The site on this target, a ChrR-like cupin domain-containing protein from Alphaproteobacteria, posed a problem of mixed chemistry. Hydrophobic side chains and exposed strand backbone lay beside acidic loops, so a binder had to cover a nonpolar surface while accommodating nearby carboxylates.

Target sequence: MTNIPTLKDIKFGPMPAIEGLEVRVLDVDLDRQIADAVFRFPPNQLVAMHRHVSQTNMMILDGELQIFEEDGSIRDRRTAGKYYRGTRDDAHTEGGGPDGAIVLYSVRGHGVAEIIEILDDKGDVLGALTFNDVAAIEAAQSA

Starting binder, a 113-residue nanobody: QVQLVESGGGLVQPGRSLRLSCAASGYSIQFLNLAWYRQAPGKQRELVASIDYSGDIDYADSVKGRFTISRDNGKNTVYLQMNSLKPEDTAVYYCNVGREKYWGQGTQVTVSS

Modelled complex:
Amino acid sequence: MTNIPTLKDIKFGPMPAIEGLEVRVLDVDLDRQIADAVFRFPPNQLVAMHRHVSQTNMMILDGELQIFEEDGSIRDRRTAGKYYRGTRDDAHTEGGGPDGAIVLYSVRGHGVAEIIEILDDKGDVLGALTFNDVAAIEAAQSA
Amino acid sequence: QVQLVESGGGLVQPGRSLRLSCAASGYSIQFLNLAWYRQAPGKQRELVASIDYSGDIDYADSVKGRFTISRDNGKNTVYLQMNSLKPEDTAVYYCNVGREKYWGQGTQVTVSS
Repeated sequence: MTNIPTLKDIKFGPMPAIEGLEVRVLDVDLDRQIADAVFRFPPNQLVAMHRHVSQTNMMILDGELQIFEEDGSIRDRRTAGKYYRGTRDDAHTEGGGPDGAIVLYSVRGHGVAEIIEILDDKGDVLGALTFNDVAAIEAAQSA
Repeated sequence: QVQLVESGGGLVQPGRSLRLSCAASGYSIQFLNLAWYRQAPGKQRELVASIDYSGDIDYADSVKGRFTISRDNGKNTVYLQMNSLKPEDTAVYYCNVGREKYWGQGTQVTVSS
């Protein structure tokens, strides 16, 4: 676990094979199923369609996060300074607004290894991101 | 949209080795269900090896001990190391994502004297 004193001091690294998306894992505990990570989203770029399996809460730290329904309609525009409790597990995607976004994700599991399922454009499951993946990312950034 | 490009196939003598590669784009393979399948002429496509998003690996009985699936997340590439090749391994080999959802173009492996 690493203390991060200010937003400007976060040392982001690249998310593998996702151009422009950056991450800093702040905390991961596999036994308690806790994962905290900060993501930096580039402007106007959506991540893969996904669905949450573990409860994922967020706080917008900078900029605006735009959330879209599976059909492409806008679900929400989330601005800095607000906390959002994860209450939906349906398919969606998200990305930074015109100036990007910096988002704290706080994940808590309930007995499954998966945090999100990764979906294609038809909603079929291609894979998942797990708590072990977050631990591996943390290990790589501390090496 | 997942795009998959296989390479590394060819003609080899029995007992030799080949390494197949499958370069992926659109998604980080670290988080995907990945597999190699093969299809010999006149036969059904069959699973050869799989590695799922959690790192669990499985092999068809006919290739256990000879083939090894692996991945390099930094290169976004999945591999099939094929040792001790036999004529019955002759087939088109396909990279797969999502448990039969997305396929590459295939690469021909021919094992023959």

Residues are numbered sequentially along each chain, not by an antibody scheme. All structures and binding outcomes were computational predictions, and none was measured. Each mutation was made in the binder and compared with the running best, initially the starting design.

The first trial changed Y to M at position 53, in CDR2. Y53 had hydrogen-bonded to target E114 and lain against E114, G127, A128 and T130. The mutation was predicted to impair binding severely, and no reliable complex emerged. Methionine lacks both the flat ring and the hydroxyl, either of which may have mattered.

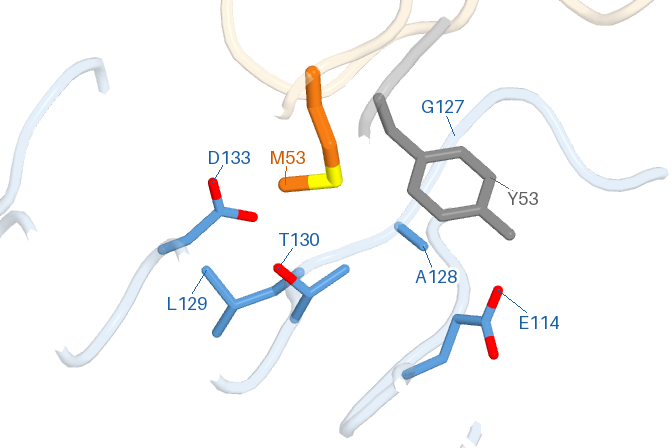
Y to M at position 53 near target E114, G127, A128 and T130, with the old side chain gray, the new one orange and target residues blue. The close-ups each come from a single predicted structure, whose polar contacts are dashed; the description keeps to bonds found in a majority of the models.

Trial 2 changed Q to G at position 30, in CDR1, where Q30 had only grazed target P16 and D133. The variant scored below the running best. G30 made no persistent contact, and binder S28 lost its hydrogen bond to the backbone of target P16. Glycine may have loosened the loop.

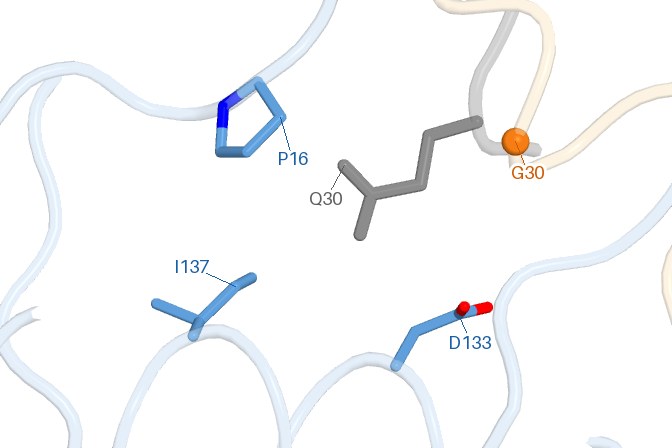
Q to G at position 30, with target P16, D133 and I137.

In trial 3, G became S at position 98, a CDR3 residue in faint contact with target V125 and L126. This was predicted to diminish binding sharply, and the binder could not be placed with confidence. Even a small side chain may have crowded the strand or disturbed a backbone shape that required glycine.

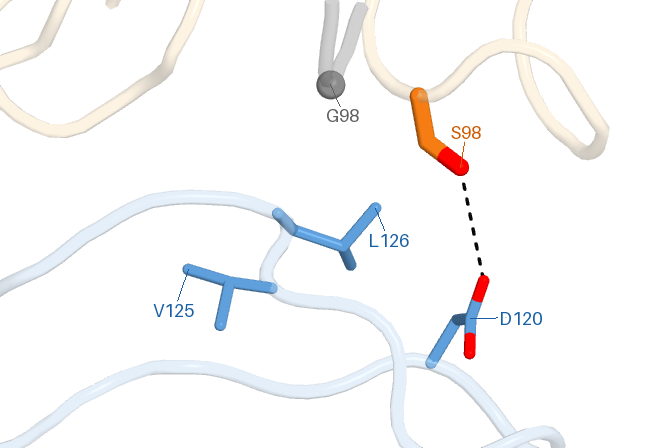
G to S at position 98, with target D120, V125 and L126.

Trial 4 changed N to M at position 33, in CDR1. The backbone of N33 had hydrogen-bonded to that of target L126. The variant scored far below the running best, with no dependable binding mode. Methionine has the same backbone groups, so its longer, nonpolar side chain presumably interfered with the pairing indirectly.

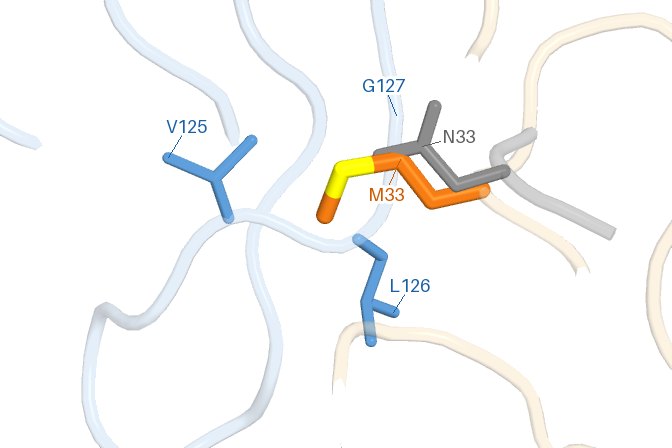
N to M at position 33, with target V125, L126 and G127.

Trial 5 changed Y to L at position 53, replacing the ring that covered target G127, A128 and T130 and the hydrogen bond to E114. The mutation was predicted to impair binding greatly, and the complex was again uncertain. As with methionine, hydrophobicity alone seemed a poor substitute for tyrosine.

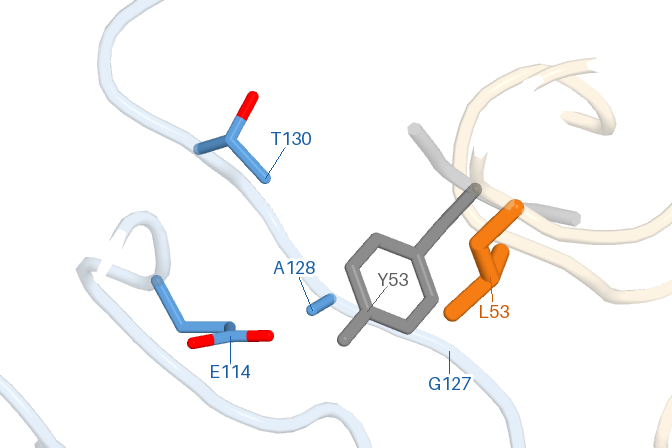
Y to L at position 53, with target E114, G127, A128 and T130.

Trial 6 changed F to W at position 31, in CDR1. F31 had nestled among target M15, I118, L129 and D133, with a backbone hydrogen bond to A128. The variant scored about level with the running best and was not retained. W31 kept M15, L129 and the backbone bond, but exchanged I118 and D133 for I18. Binder Y27 reached target D120 and binder L32 reached I118, while S28 lost its bond to P16. Gains and losses apparently balanced.

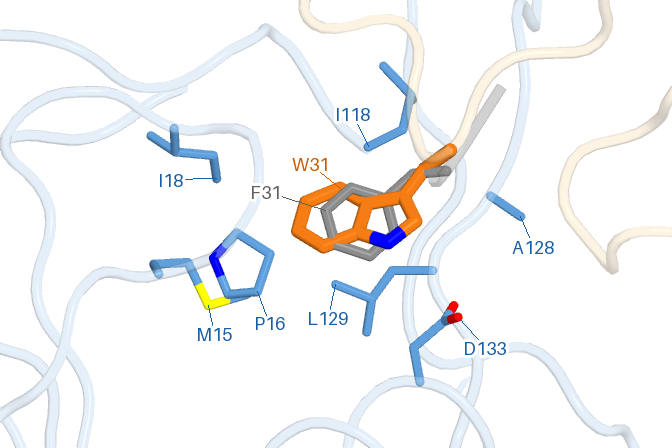
F to W at position 31, with target M15, I18, I118, A128, L129 and D133.

In trial 7, K became F at position 101, in CDR3. K101 had formed a salt bridge with target D124 and rested against L126. The change was predicted to diminish binding. F101 merely brushed target D120. Binder Y27 lost L126 and its hydrogen bond to L119, and F31 traded M15 for P16. A neutral ring probably suited this acidic loop less well than a flexible cation.

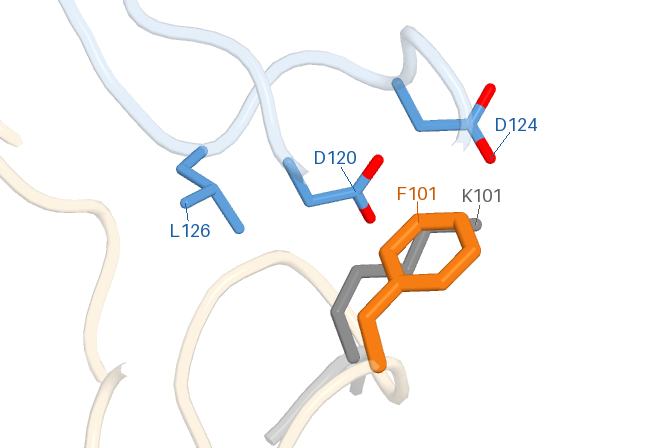
K to F at position 101, with target D120, D124 and L126.

Trial 8 changed S to T at position 28, in CDR1. S28 had contacted target A17 and hydrogen-bonded to the P16 backbone. Predicted binding was essentially unchanged, and serine stayed. T28 kept the A17 contact without the hydrogen bond, suggesting that this bond contributed little.

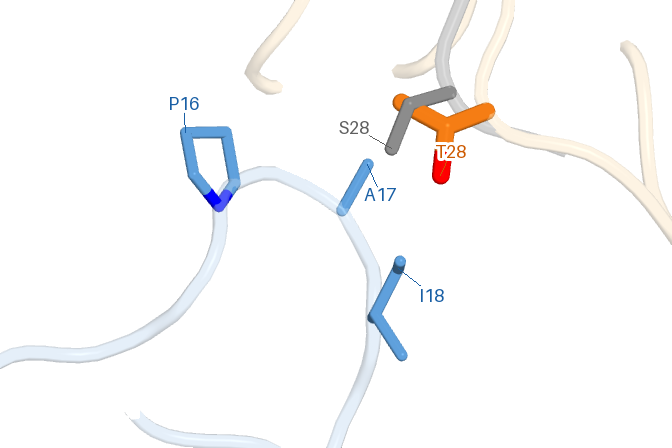
S to T at position 28, with target P16, A17 and I18.

Trial 9 changed Y to H at position 102, in CDR3. Y102 had hydrogen-bonded to target D120 and lain against D120 and L126. The mutation was predicted to boost binding strongly, and the variant became the running best. H102 made the same contacts, so these did not explain the gain. The smaller imidazole may have fitted better beside the carboxylate or carried some positive charge there.

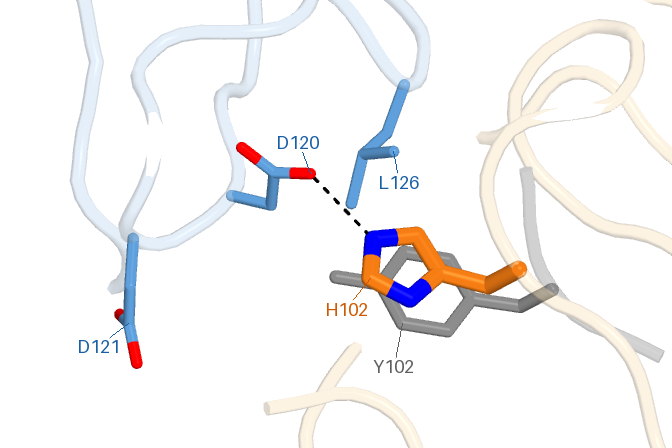
Y to H at position 102, with target D120, D121 and L126.

With H102 in place, trial 10 changed G to I at position 98, where glycine had skimmed target V125 and L126. The variant scored far below the running best and yielded no trustworthy complex. Although isoleucine matched these neighbors chemically, there was probably no room for it.

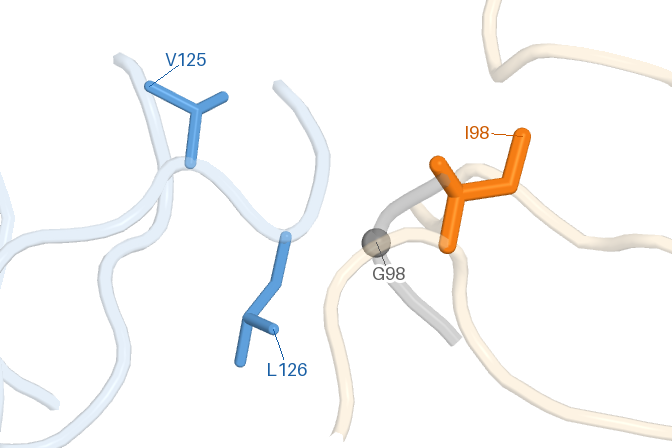
G to I at position 98, with target V125 and L126.

In trial 11, L became E at position 32, a CDR1 residue that had leaned on target L126. This was predicted to impair binding severely, leaving the binder's placement unresolved. A carboxylate was probably unwelcome against a leucine, particularly on an already acidic surface.

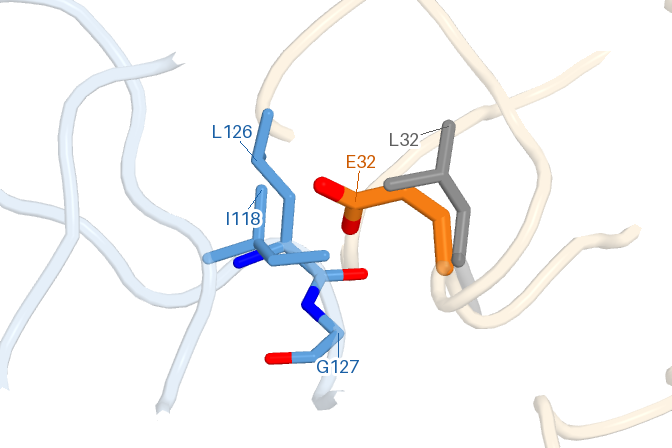
L to E at position 32, overlaid on the earlier design's pose, with target I118, L126 and G127.

Trial 12 changed Y to P at position 53, where tyrosine had spanned target E114, G127, A128 and T130. The variant scored far below the running best. P53 still touched G127 and A128, but lost T130 and all contact with E114. All three replacements lacked both an aromatic ring and a hydroxyl, so the roles of these features could not be separated.

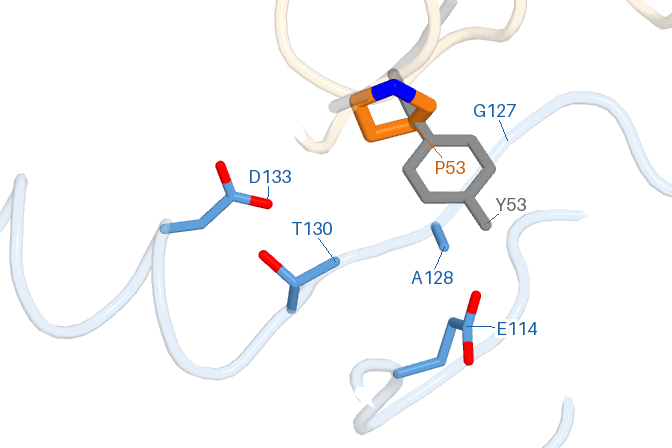
Y to P at position 53, with target E114, G127, A128 and T130.

Trial 13 changed L to M at position 32, replacing the leucine that met target L126. The mutation was predicted to diminish binding. M32 touched both I118 and L126, but binder H102 lost its contact with L126. Methionine preserved the nonpolar character, yet its longer, unbranched chain may have fitted less neatly.

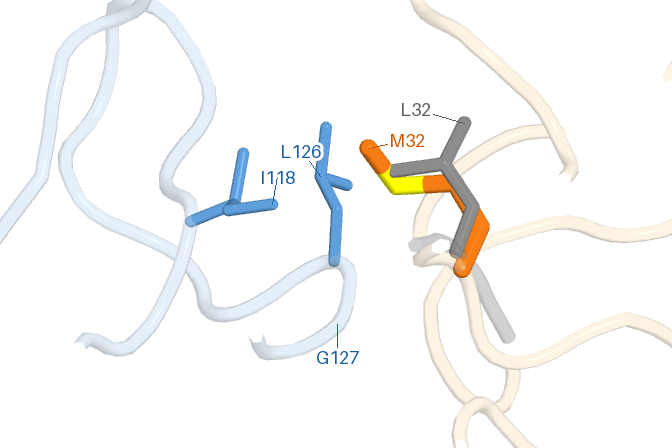
L to M at position 32, with target I118, L126 and G127.

Trial 14 changed K to H at position 101, where lysine lay against target D124. The variant scored far below the running best. H101 hydrogen-bonded to D124 and touched K122, while binder F31 exchanged M15 for A17. These contacts did not account for so large a drop, although histidine, like phenylalanine, lacks the reach and dependable charge of lysine.

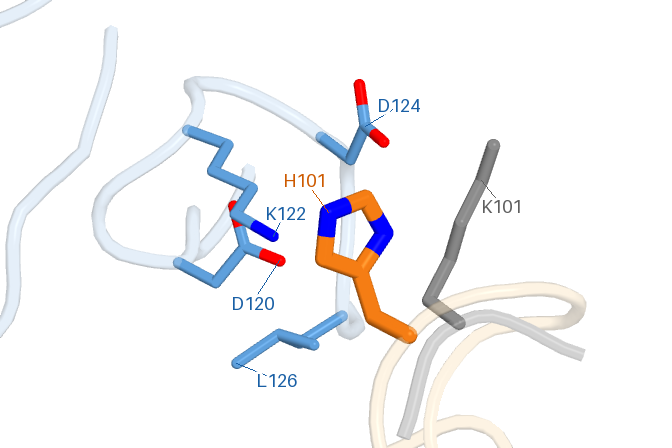
K to H at position 101, with target D120, K122, D124 and L126.

In trial 15, Y became R at position 27, in CDR1. Y27 had contacted target A48, I118 and L126 and hydrogen-bonded to the L119 backbone. The change was predicted to improve binding, and the variant became the running best. R27 kept L126 and the hydrogen bond but gave up A48 and I118. Binder L32 gained I118, F31 shifted from M15 and I118 toward P16 and A17, and binder V97 lost L126. The positive charge may have complemented nearby target D120 and D121, although no salt bridge appeared.

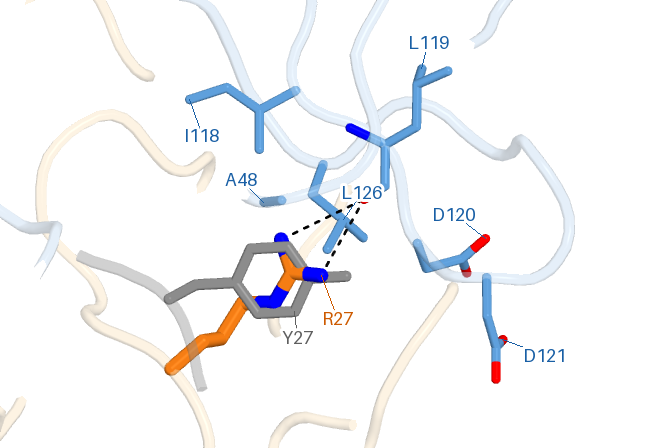
Y to R at position 27, with target A48, I118, L119, D120, D121 and L126.

With R27 and H102 carried forward, trial 16 changed G to H at position 98, which had lightly touched target V125 and L126. The mutation was predicted to impair binding greatly, and no credible complex formed. Small polar, branched and aromatic side chains had now fared alike, pointing to limited space or a backbone requirement for glycine.

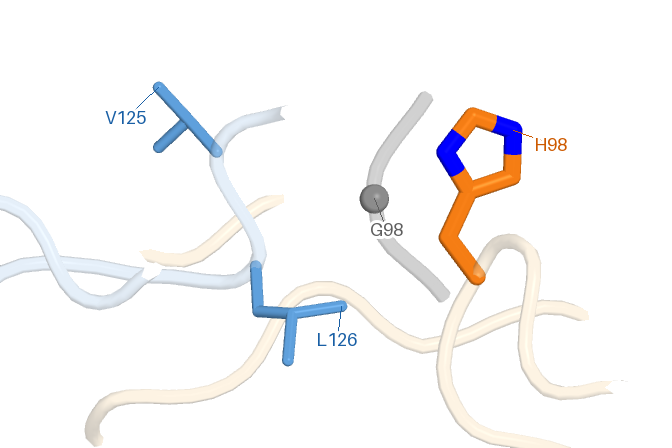
G to H at position 98, with target V125 and L126.

Trial 17 changed L to A at position 32, where leucine now bridged target I118 and L126. The variant scored far below the running best, without a well-defined binding mode. Alanine was probably too short to cover this patch. Together with glutamate and methionine, it suggested that size, shape and hydrophobicity all mattered here.

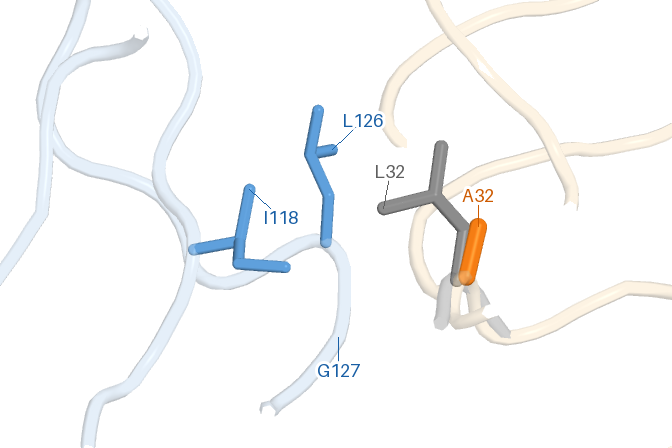
L to A at position 32, overlaid on the earlier design's pose, with target I118, L126 and G127.

Trial 18 changed Q to F at position 30, where glutamine had made glancing contact with target P16 and A17. This was predicted to diminish binding. F30 settled against both residues, and binder F31 regained M15 and I118, so the added contacts did not explain the decline. Like glycine, phenylalanine may have suited this peripheral loop position less well than a polar side chain.

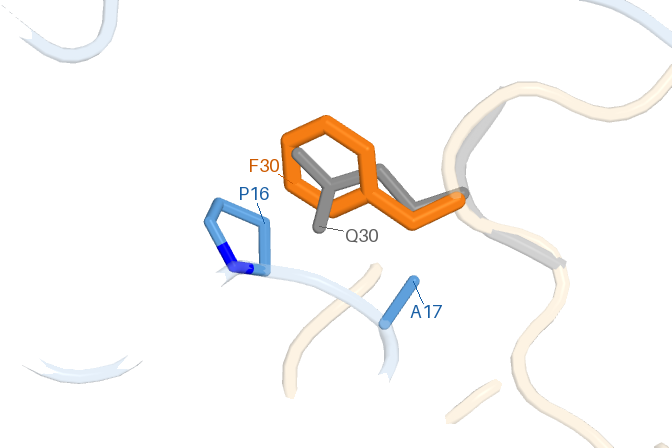
Q to F at position 30, with target P16 and A17.

The best design overall carried Y to H at position 102 and Y to R at position 27. It scored far above the starting design, and its interface was modelled with confidence.

Final sequence: QVQLVESGGGLVQPGRSLRLSCAASGRSIQFLNLAWYRQAPGKQRELVASIDYSGDIDYADSVKGRFTISRDNGKNTVYLQMNSLKPEDTAVYYCNVGREKHWGQGTQVTVSS

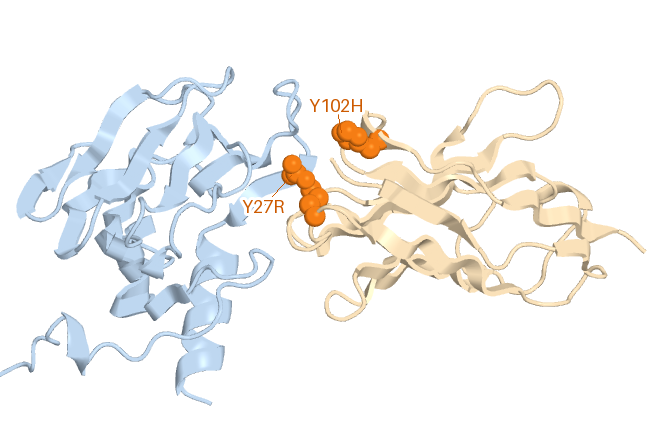
The final complex, with the target pale blue, the binder pale orange and the side chains that differ from the start as orange spheres.

The predictions favored a binder that paired its backbone with the target strand, through N33 to target L126 and F31 to target A128. Around this pairing they favored leucine at position 32 over target I118 and L126, an aromatic residue at 31 against L129 (phenylalanine or tryptophan), and tyrosine at 53 covering G127, A128 and T130 while hydrogen-bonding to E114. Along the acidic loop they favored basic or hydrogen-bonding side chains: lysine at 101 for target D124, histidine at 102 for D120, and arginine at 27 for the L119 backbone. Position 28 tolerated serine or threonine, while position 30 did better with glutamine than with glycine or phenylalanine.

The predictions disfavored every side chain tried in place of G98, aliphatic replacements for Y53, methionine at 33, rings at 101, and an acidic, shorter or longer residue at 32. Additional contacts alone were no assurance of stronger predicted binding.